The starting design was a helical minibinder of 83 residues that laid its first two helices against its target, a DUF7793 domain-containing protein from Flavobacteriaceae. All structures and outcomes here are model predictions, and experiments might show something different.

Target sequence: MNGIGHTKHAKFWIKNEILHCTYNEIKLLDLATAQSIVRDRLQFQQEVSYPVFCDIRNVMSWEKAARDYLAKNGSVLAKAVAIYDDRHIAEVMSKFYLNKNKPLVPSKLFNNYYEAIEFLNQFL

Starting binder sequence: QTLIERIREARRMFNLENLQTEEDEEDAEEIVLILAEVLGPDTIEAQIEEIEEALEALEDEDSRVARAERRALRRRLRQLRRQ

The two are predicted to dock like this:
């Protein structure tokens, strides 16, 4: 079943063998929310690994515990991760996140959807 | 957008208003240095001016995050002045 998975905090769908994840509007993404999003993603994936496109533009603030949790657990069943955000401050957040954490899979920030998909296509 | 405006925006996005540990302070320091590097001007002179303005704006803040930010900015300023 490859329709759109709507959950409390994110939407998931698969297009051209890439898992798309768009976070909903979240004022403060706390640890419980991060755990919920990862759990829901894994349930949607049904034990299949995909390159992951992750649109975070709707998240306004990230709690440290959530960032740490995602660094350890966010790449499970991901062949690669493209983080998508076109806000200027998000470039800083992504650089800090990627510098602080050694991603277990190829990971990169994009502000252009098609460049993100081009990157992810390398890992199909 | 000035460096101090970027610092205040980053405080919100990273939820940095209430630091509790030395690791939290180190994170705030690293974030400030990335802000100055990534969104900063091209010349050493302009980088120095931007940092001096941010330090002036932070001068009277006595929060744990402001102290961490000033430490990072003062360290970076010393590095730039040696070039």

On binder helix 1, Arg12, Met13 and Phe14 made hydrogen bonds involving backbone atoms with target Ser61, Trp62 and Arg67. Met13 and Phe14 also shared a hydrophobic patch of target Ile89, Val92, Met93 and Phe96. Helix 2 covered more of that patch, while its Glu23 and Asp27 paired with target Lys64 and Lys100. Each variant was compared with its parent, the best design up to that point, and all mutations were in the binder.

## Variant 1: positions 27 and 35

Helix 2 received p.Asp27Leu and p.Leu35Met. Asp27 had formed salt bridges with target Lys64 and Lys100 and touched Phe96, while Leu35 rested on target Val92.

The modelled interface deteriorated sharply. Leu27 kept target Phe96 but lost the salt bridges, and although Met35 added target Ile89, helix 1 gave up some contacts. Removing a negative charge beside lysines was a plausible cost, though neither mutation was tested alone.

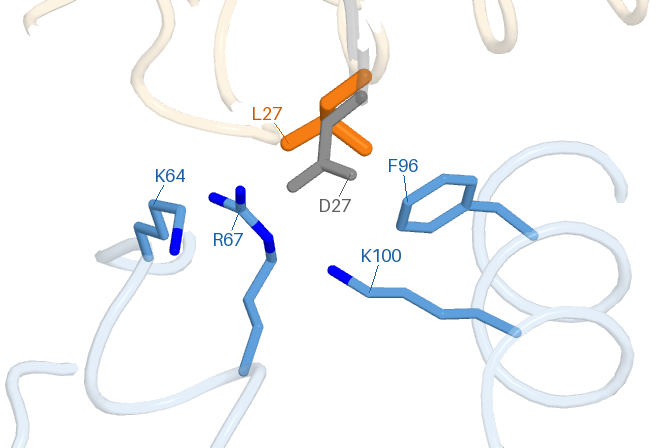
The p.Asp27Leu site, with the old side chain in gray, the new one in orange, and target Lys64, Arg67, Phe96 and Lys100 in blue. In every panel, a dashed line is a polar contact in that particular model; the description keeps to bonds found in a majority of the models.

## Variant 2: position 15

The mutation p.Asn15Leu changed a residue in the loop after helix 1 that lay against target Leu28.

It was predicted to be strongly deleterious. The binder could no longer be placed reliably, so there were no new contacts to interpret. Asparagine can adopt backbone angles that leucine tolerates poorly, and it may have helped shape this loop.

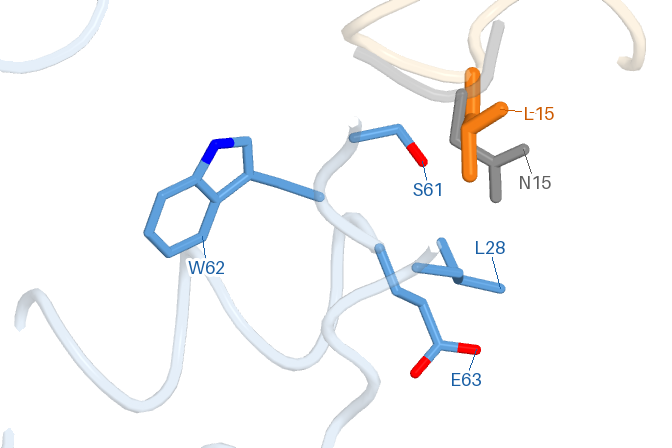
The p.Asn15Leu site with target Leu28, Ser61, Trp62 and Glu63.

## Variant 3: position 6

Early in helix 1, p.Arg6Tyr replaced an arginine that only grazed target Ile89.

This variant outperformed the starting design in silico and became the parent. Tyr6 just brushed target His88 and Ile89, and binder Met13 lost its packing against Ile89, so the contacts offered little explanation. An uncharged ring may have suited the edge of the hydrophobic patch better than a flexible, charged chain.

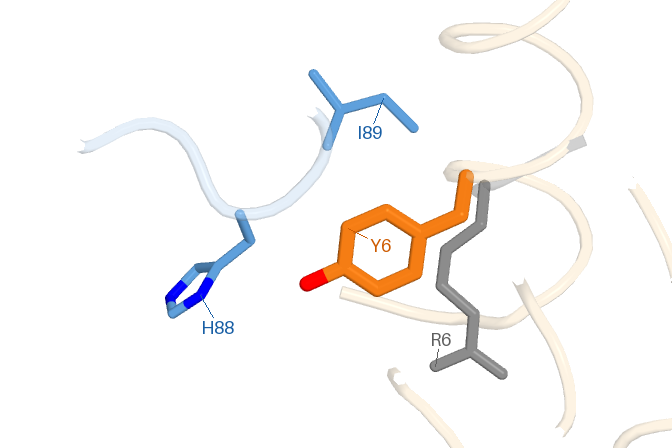
The p.Arg6Tyr mutation beside target His88 and Ile89.

## Variant 4: positions 9, 12, 14 and 38

This variant combined p.Glu9Leu, p.Arg12Leu, p.Phe14Val and p.Val38Asn. In helix 1, Glu9 had touched target Ile89, Arg12 had bonded to target Ser61, and Phe14 had lain against target Arg67, Met93 and Phe96. Val38 in helix 2 had met target Glu91 and Val92.

The combination was expected to hurt binding and was dropped. The backbone hydrogen bonds survived, and Asn38 bonded to target Lys95, but Leu9 scarcely reached target Ile89 and Val14 packed only against target Met93. Losing the reach of the aromatic ring was one likely contributor.

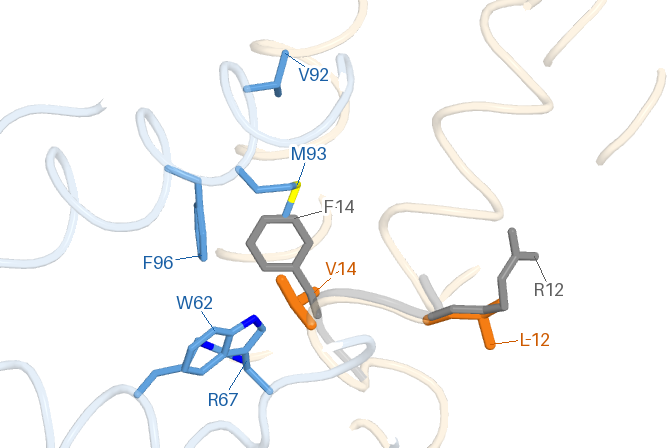
The p.Phe14Val and p.Arg12Leu sites with target Trp62, Arg67, Val92, Met93 and Phe96.

## Variant 5: position 60

With p.Asp60Glu, a binder loop residue that had no lasting target contact grew by one carbon.

The change was predicted to be neutral and was not kept. Glu60 also stayed clear of the target, although binder Met13 regained target Ile89. Keeping the same charge away from the interface probably altered little.

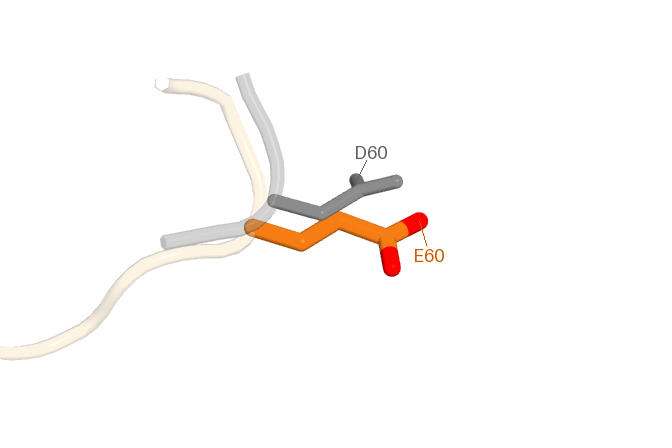
The p.Asp60Glu site, with no target residue near enough to draw.

## Variant 6: positions 13, 19, 34 and 35

Here p.Met13Val, p.Leu19Ile, p.Ile34Glu and p.Leu35Ile came together. Met13 had nestled against target Trp62 and Met93, Ile34 against target Val92, Lys95 and Phe96, and Leu35 against target Val92. Leu19, in a loop, had no regular partner on the target.

The variant performed about as well as the parent in silico, and the parent stayed. Val13 kept the backbone bond to target Trp62 but packed only against Met93, and Glu34 retained only target Lys95. Ile35 still met target Val92, and binder Leu39 gained target His88. Gains may have offset losses, but the contacts did not settle this.

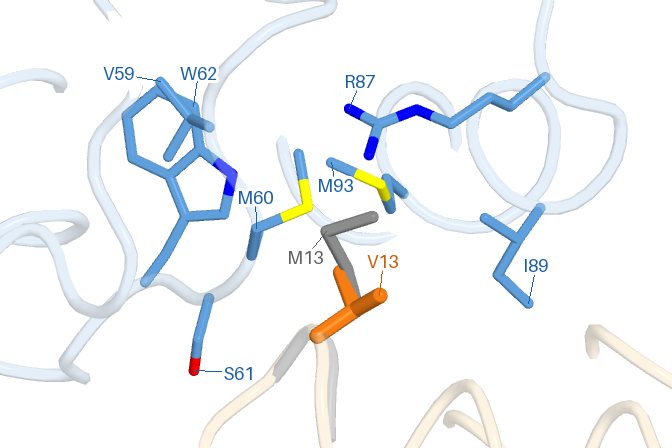
The p.Met13Val site with target residues including Trp62, Ile89 and Met93.

## Variant 7: positions 15, 23, 24 and 27

The loop mutation p.Asn15Val accompanied p.Glu23Gln, p.Asp24Tyr and p.Asp27Trp in helix 2. Asn15 had touched target Leu28, Glu23 had paired with target Lys64 and Lys100, and Asp24 had skimmed that same Lys64. Asp27 had contacted target Phe96 and Lys100.

The variant underperformed by a wide margin in silico, with no dependable binding arrangement. Removing acids opposite the lysines and replacing Asn15 echoed variants 1 and 2, and either or both could have been responsible.

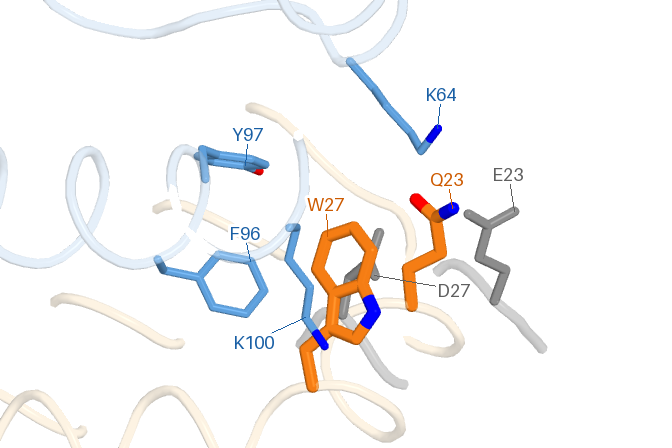
The p.Asp27Trp and p.Glu23Gln sites with target Lys64, Phe96, Tyr97 and Lys100.

## Variant 8: positions 6, 9, 10 and 13

Helix 1 took p.Tyr6Thr, p.Glu9Val, p.Ala10Trp and p.Met13Glu. Glu9 had rested on target Ile89, which Tyr6 and Ala10 touched only lightly, and Met13 had packed against target Trp62 and Met93.

The set was predicted to be highly deleterious. Thr6 and Val9 fell out of contact, while Trp10 reached target His88, Val92 and Met93. Glu13 kept its backbone bond and hydrogen-bonded to target His88, but lost methionine's packing partners. A charge at this hydrophobic site, or crowding by tryptophan, may have outweighed the new contacts.

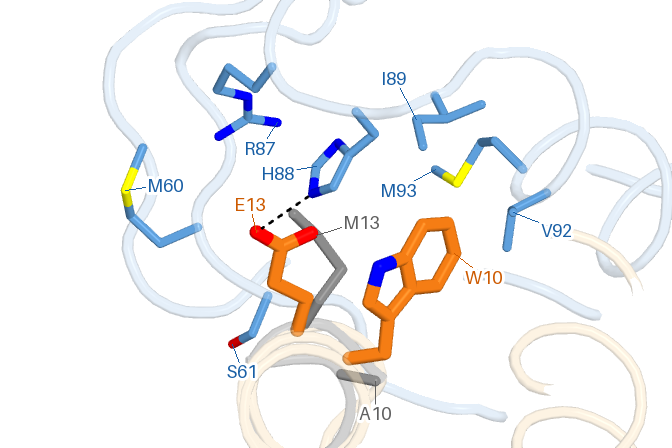
The p.Met13Glu and p.Ala10Trp sites with target residues including His88, Ile89, Val92 and Met93.

## Variant 9: positions 9 and 35

The pair p.Glu9Asp and p.Leu35Tyr altered residues that sat on target Ile89 and Val92, respectively.

The modelled interface deteriorated greatly. Asp9 traded its packing for a hydrogen bond to target His88, and Tyr35 touched both target Ile89 and Val92. These contacts did not explain so large a decline, though aspartate's poor fit in helices or tyrosine's bulk might have.

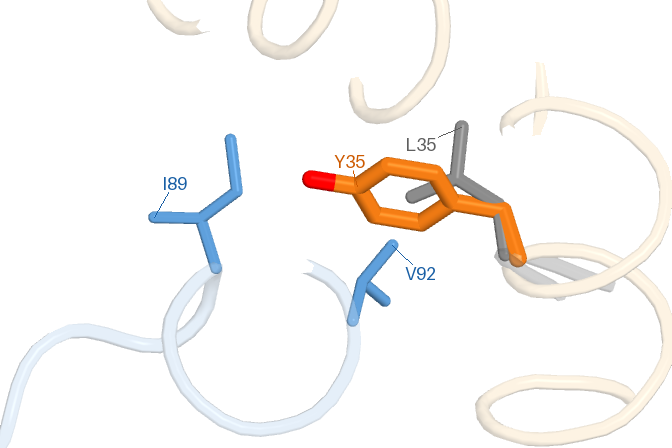
The p.Leu35Tyr mutation beside target Ile89 and Val92.

## Variant 10: positions 13 and 39

This variant joined p.Met13Phe with p.Leu39Phe. Met13 had lain against target Trp62 and Met93, and Leu39, in the loop after helix 2, against target Val92.

The pair was expected to help binding, and both were carried forward. Phe13 kept methionine's contacts and added target Ile89, while Phe39 added target His88. Binder Phe14 lost target Phe96. The larger rings probably covered the hydrophobic patch more fully, though their separate shares were unknown.

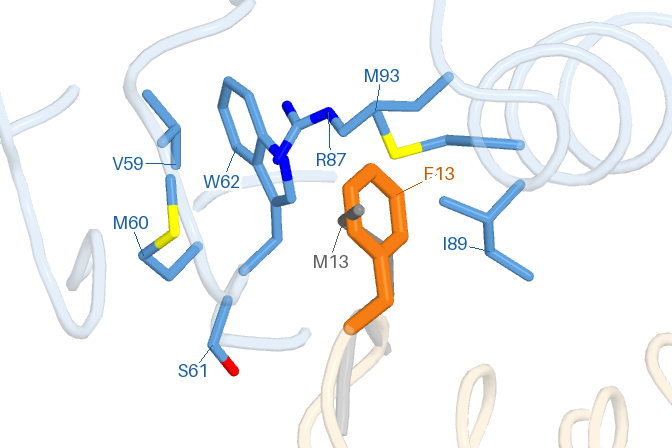
The p.Met13Phe site with target residues including Trp62, Ile89 and Met93.

## Variant 11: positions 13, 31, 44 and 69

The mutations were p.Phe13Ile, p.Ile31Val, p.Ile44Pro and p.Glu69Lys. Phe13 had spanned target Trp62, Ile89 and Met93, and Ile31 had touched target Phe96. Ile44 and Glu69, in binder helices 3 and 4, lay outside the interface.

In silico, the variant underperformed severely. Ile13 kept its backbone bond to target Trp62 but no longer packed against it, and binder Arg12 lost its bond to target Ser61. Val31 still reached target Phe96. Losing the ring may have mattered, as may placing a helix-breaking proline in helix 3.

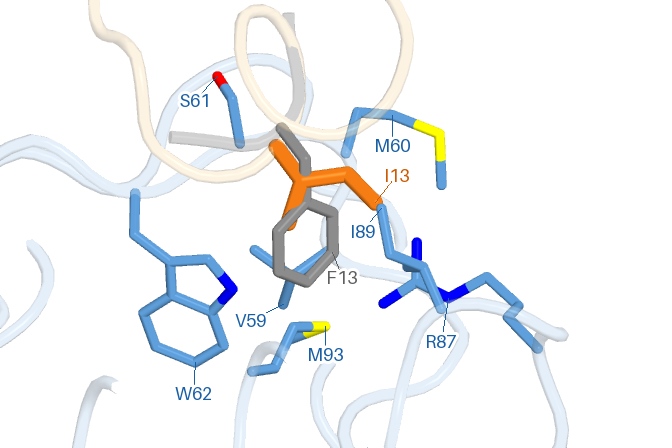
The p.Phe13Ile site with target residues including Ser61, Trp62, Ile89 and Met93.

## Variant 12: position 60

The mutation p.Asp60Glu recurred in the current parent, where binder Asp60 still had no stable target contact.

The modelled interface was essentially unchanged, and the parent was retained. Glu60 found no partner, presumably because this loop lay too far from the target.

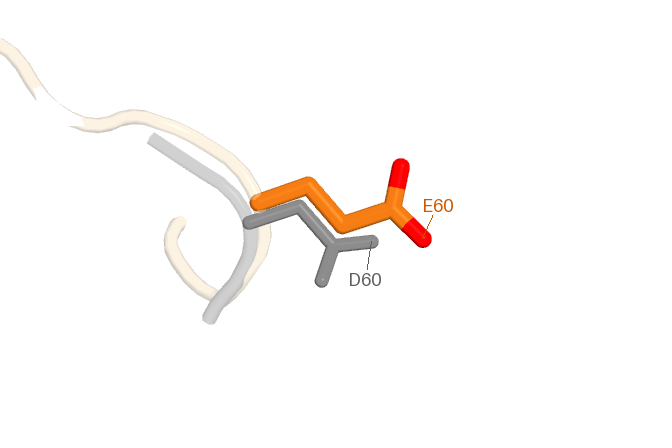
The p.Asp60Glu mutation, with no target residue within drawing range.

## Variant 13: position 4

In helix 1, p.Ile4Leu replaced a residue that did not engage the target.

The swap was predicted to be neutral and was left behind. Leu4 also stayed off the interface, and its similar size and hydrophobicity probably made it an even exchange.

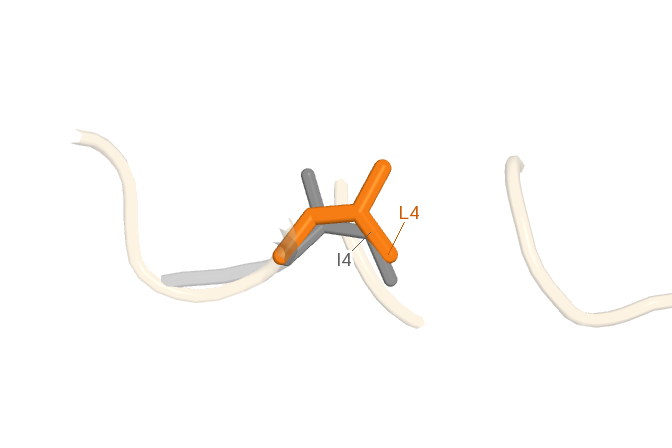
The p.Ile4Leu site, with no target residue close enough to show.

## Variant 14: positions 8, 9, 32 and 39

This variant carried p.Arg8Phe, p.Glu9Ile, p.Val32Tyr and p.Phe39Ile. Glu9 had touched target Ile89, and Phe39 had met target His88 and Val92. Arg8 and Val32 had no persistent target contacts.

The modelled interface improved, making this the new parent. Ile9 lay against target Ile89, Ile39 kept only target His88, and Phe8 and Tyr32 remained out of contact. Binder Tyr6, Phe14 and Asp24 gained packing against target His88, Ile89 and Lys64, respectively, while binder Glu23 and Glu30 lost polar links to target Lys64 and Asn99. A nonpolar partner for target Ile89 was a plausible benefit, but no mutation was isolated.

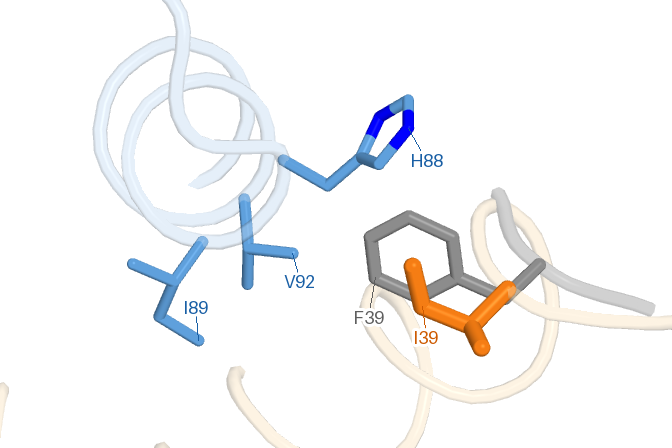
The p.Phe39Ile site with target His88, Ile89 and Val92.

## Variant 15: positions 6, 13, 14 and 34

Here p.Tyr6Leu, p.Phe13Ile, p.Phe14Trp and p.Ile34Leu were combined. Tyr6 had rested on target His88, Phe13 and Phe14 together had covered target Trp62, Arg67, Ile89, Val92 and Met93, and Ile34 had met target Val92, Lys95 and Phe96.

These changes were expected to hurt binding greatly. Leu6 merely grazed target Ile89, and Ile13 kept only its backbone bond. Trp14 stopped packing against target Arg67, and Leu34 lost target Val92. Thinner packing across the patch was the likely cause.

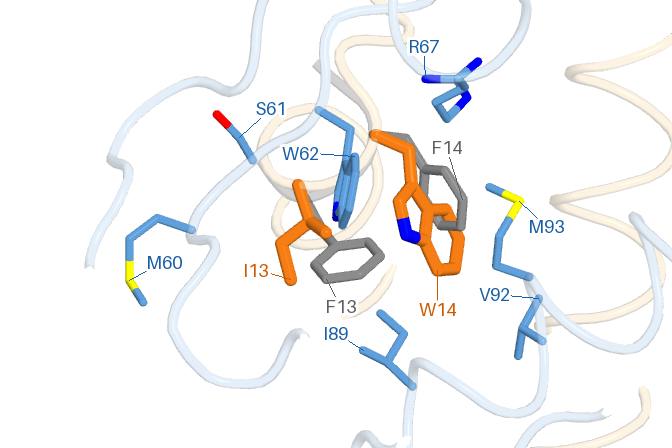
The p.Phe14Trp and p.Phe13Ile sites with target residues including Trp62, Arg67, Ile89 and Met93.

## Variant 16: position 13

On its own, p.Phe13Val replaced the ring that touched target Trp62, Ile89 and Met93.

The variant underperformed its parent in silico. Val13 kept the backbone bond to target Trp62 and added one to Ser61, yet packed only against Ile89. Valine was probably too short to fill the space that phenylalanine occupied. It had been tolerated in variant 6, but there it replaced methionine and came with other mutations.

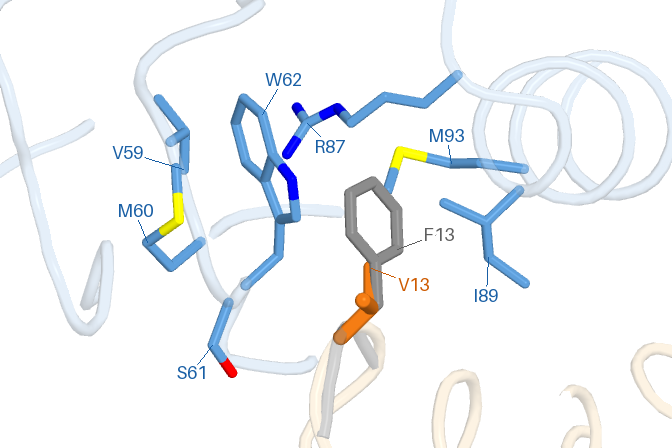
The p.Phe13Val site with target residues including Ser61, Trp62, Ile89 and Met93.

## The resulting design

Variant 14 was the best overall and far outperformed the starting design in silico. It differed from the start by p.Arg6Tyr, p.Arg8Phe, p.Glu9Ile, p.Met13Phe, p.Val32Tyr and p.Leu39Ile, and its interface was predicted with confidence.

Final binder sequence: QTLIEYIFIARRFFNLENLQTEEDEEDAEEIYLILAEVIGPDTIEAQIEEIEEALEALEDEDSRVARAERRALRRRLRQLRRQ

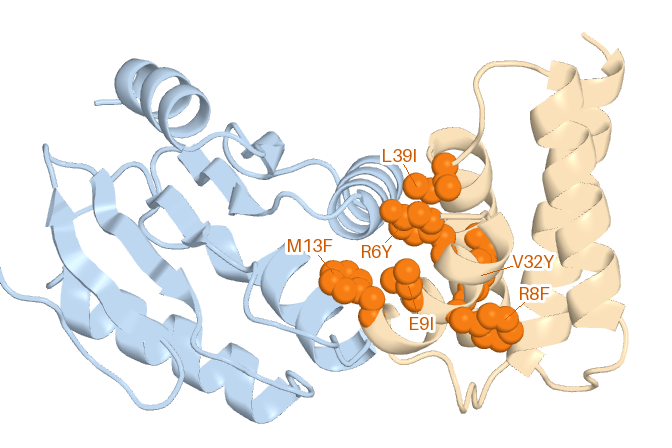
The whole final complex, with the target in pale blue, the binder in pale orange and side chains that differ from the start as orange spheres.

Against this target, the predictions favored backbone hydrogen bonding from binder positions 12 to 14, with phenylalanines at 13 and 14 covering target Trp62, Ile89, Val92 and Met93. Around them, they favored tyrosine at 6 and, as part of combined changes, hydrophobic residues at 9 and 39 facing target Ile89 and His88. The best design also kept aliphatic side chains at 31, 34, 35 and 38, asparagine at 15, and acids at 24 and 27 opposite the target's lysines.

The clearest things to avoid were leucine at binder position 15 and valine in place of Phe13, each predicted to hurt alone. Combined mutations argued less directly against removing the charge at 27, replacing Phe14, putting isoleucine or glutamate at 13, adding bulk at 10 or 35, and placing proline in a helix.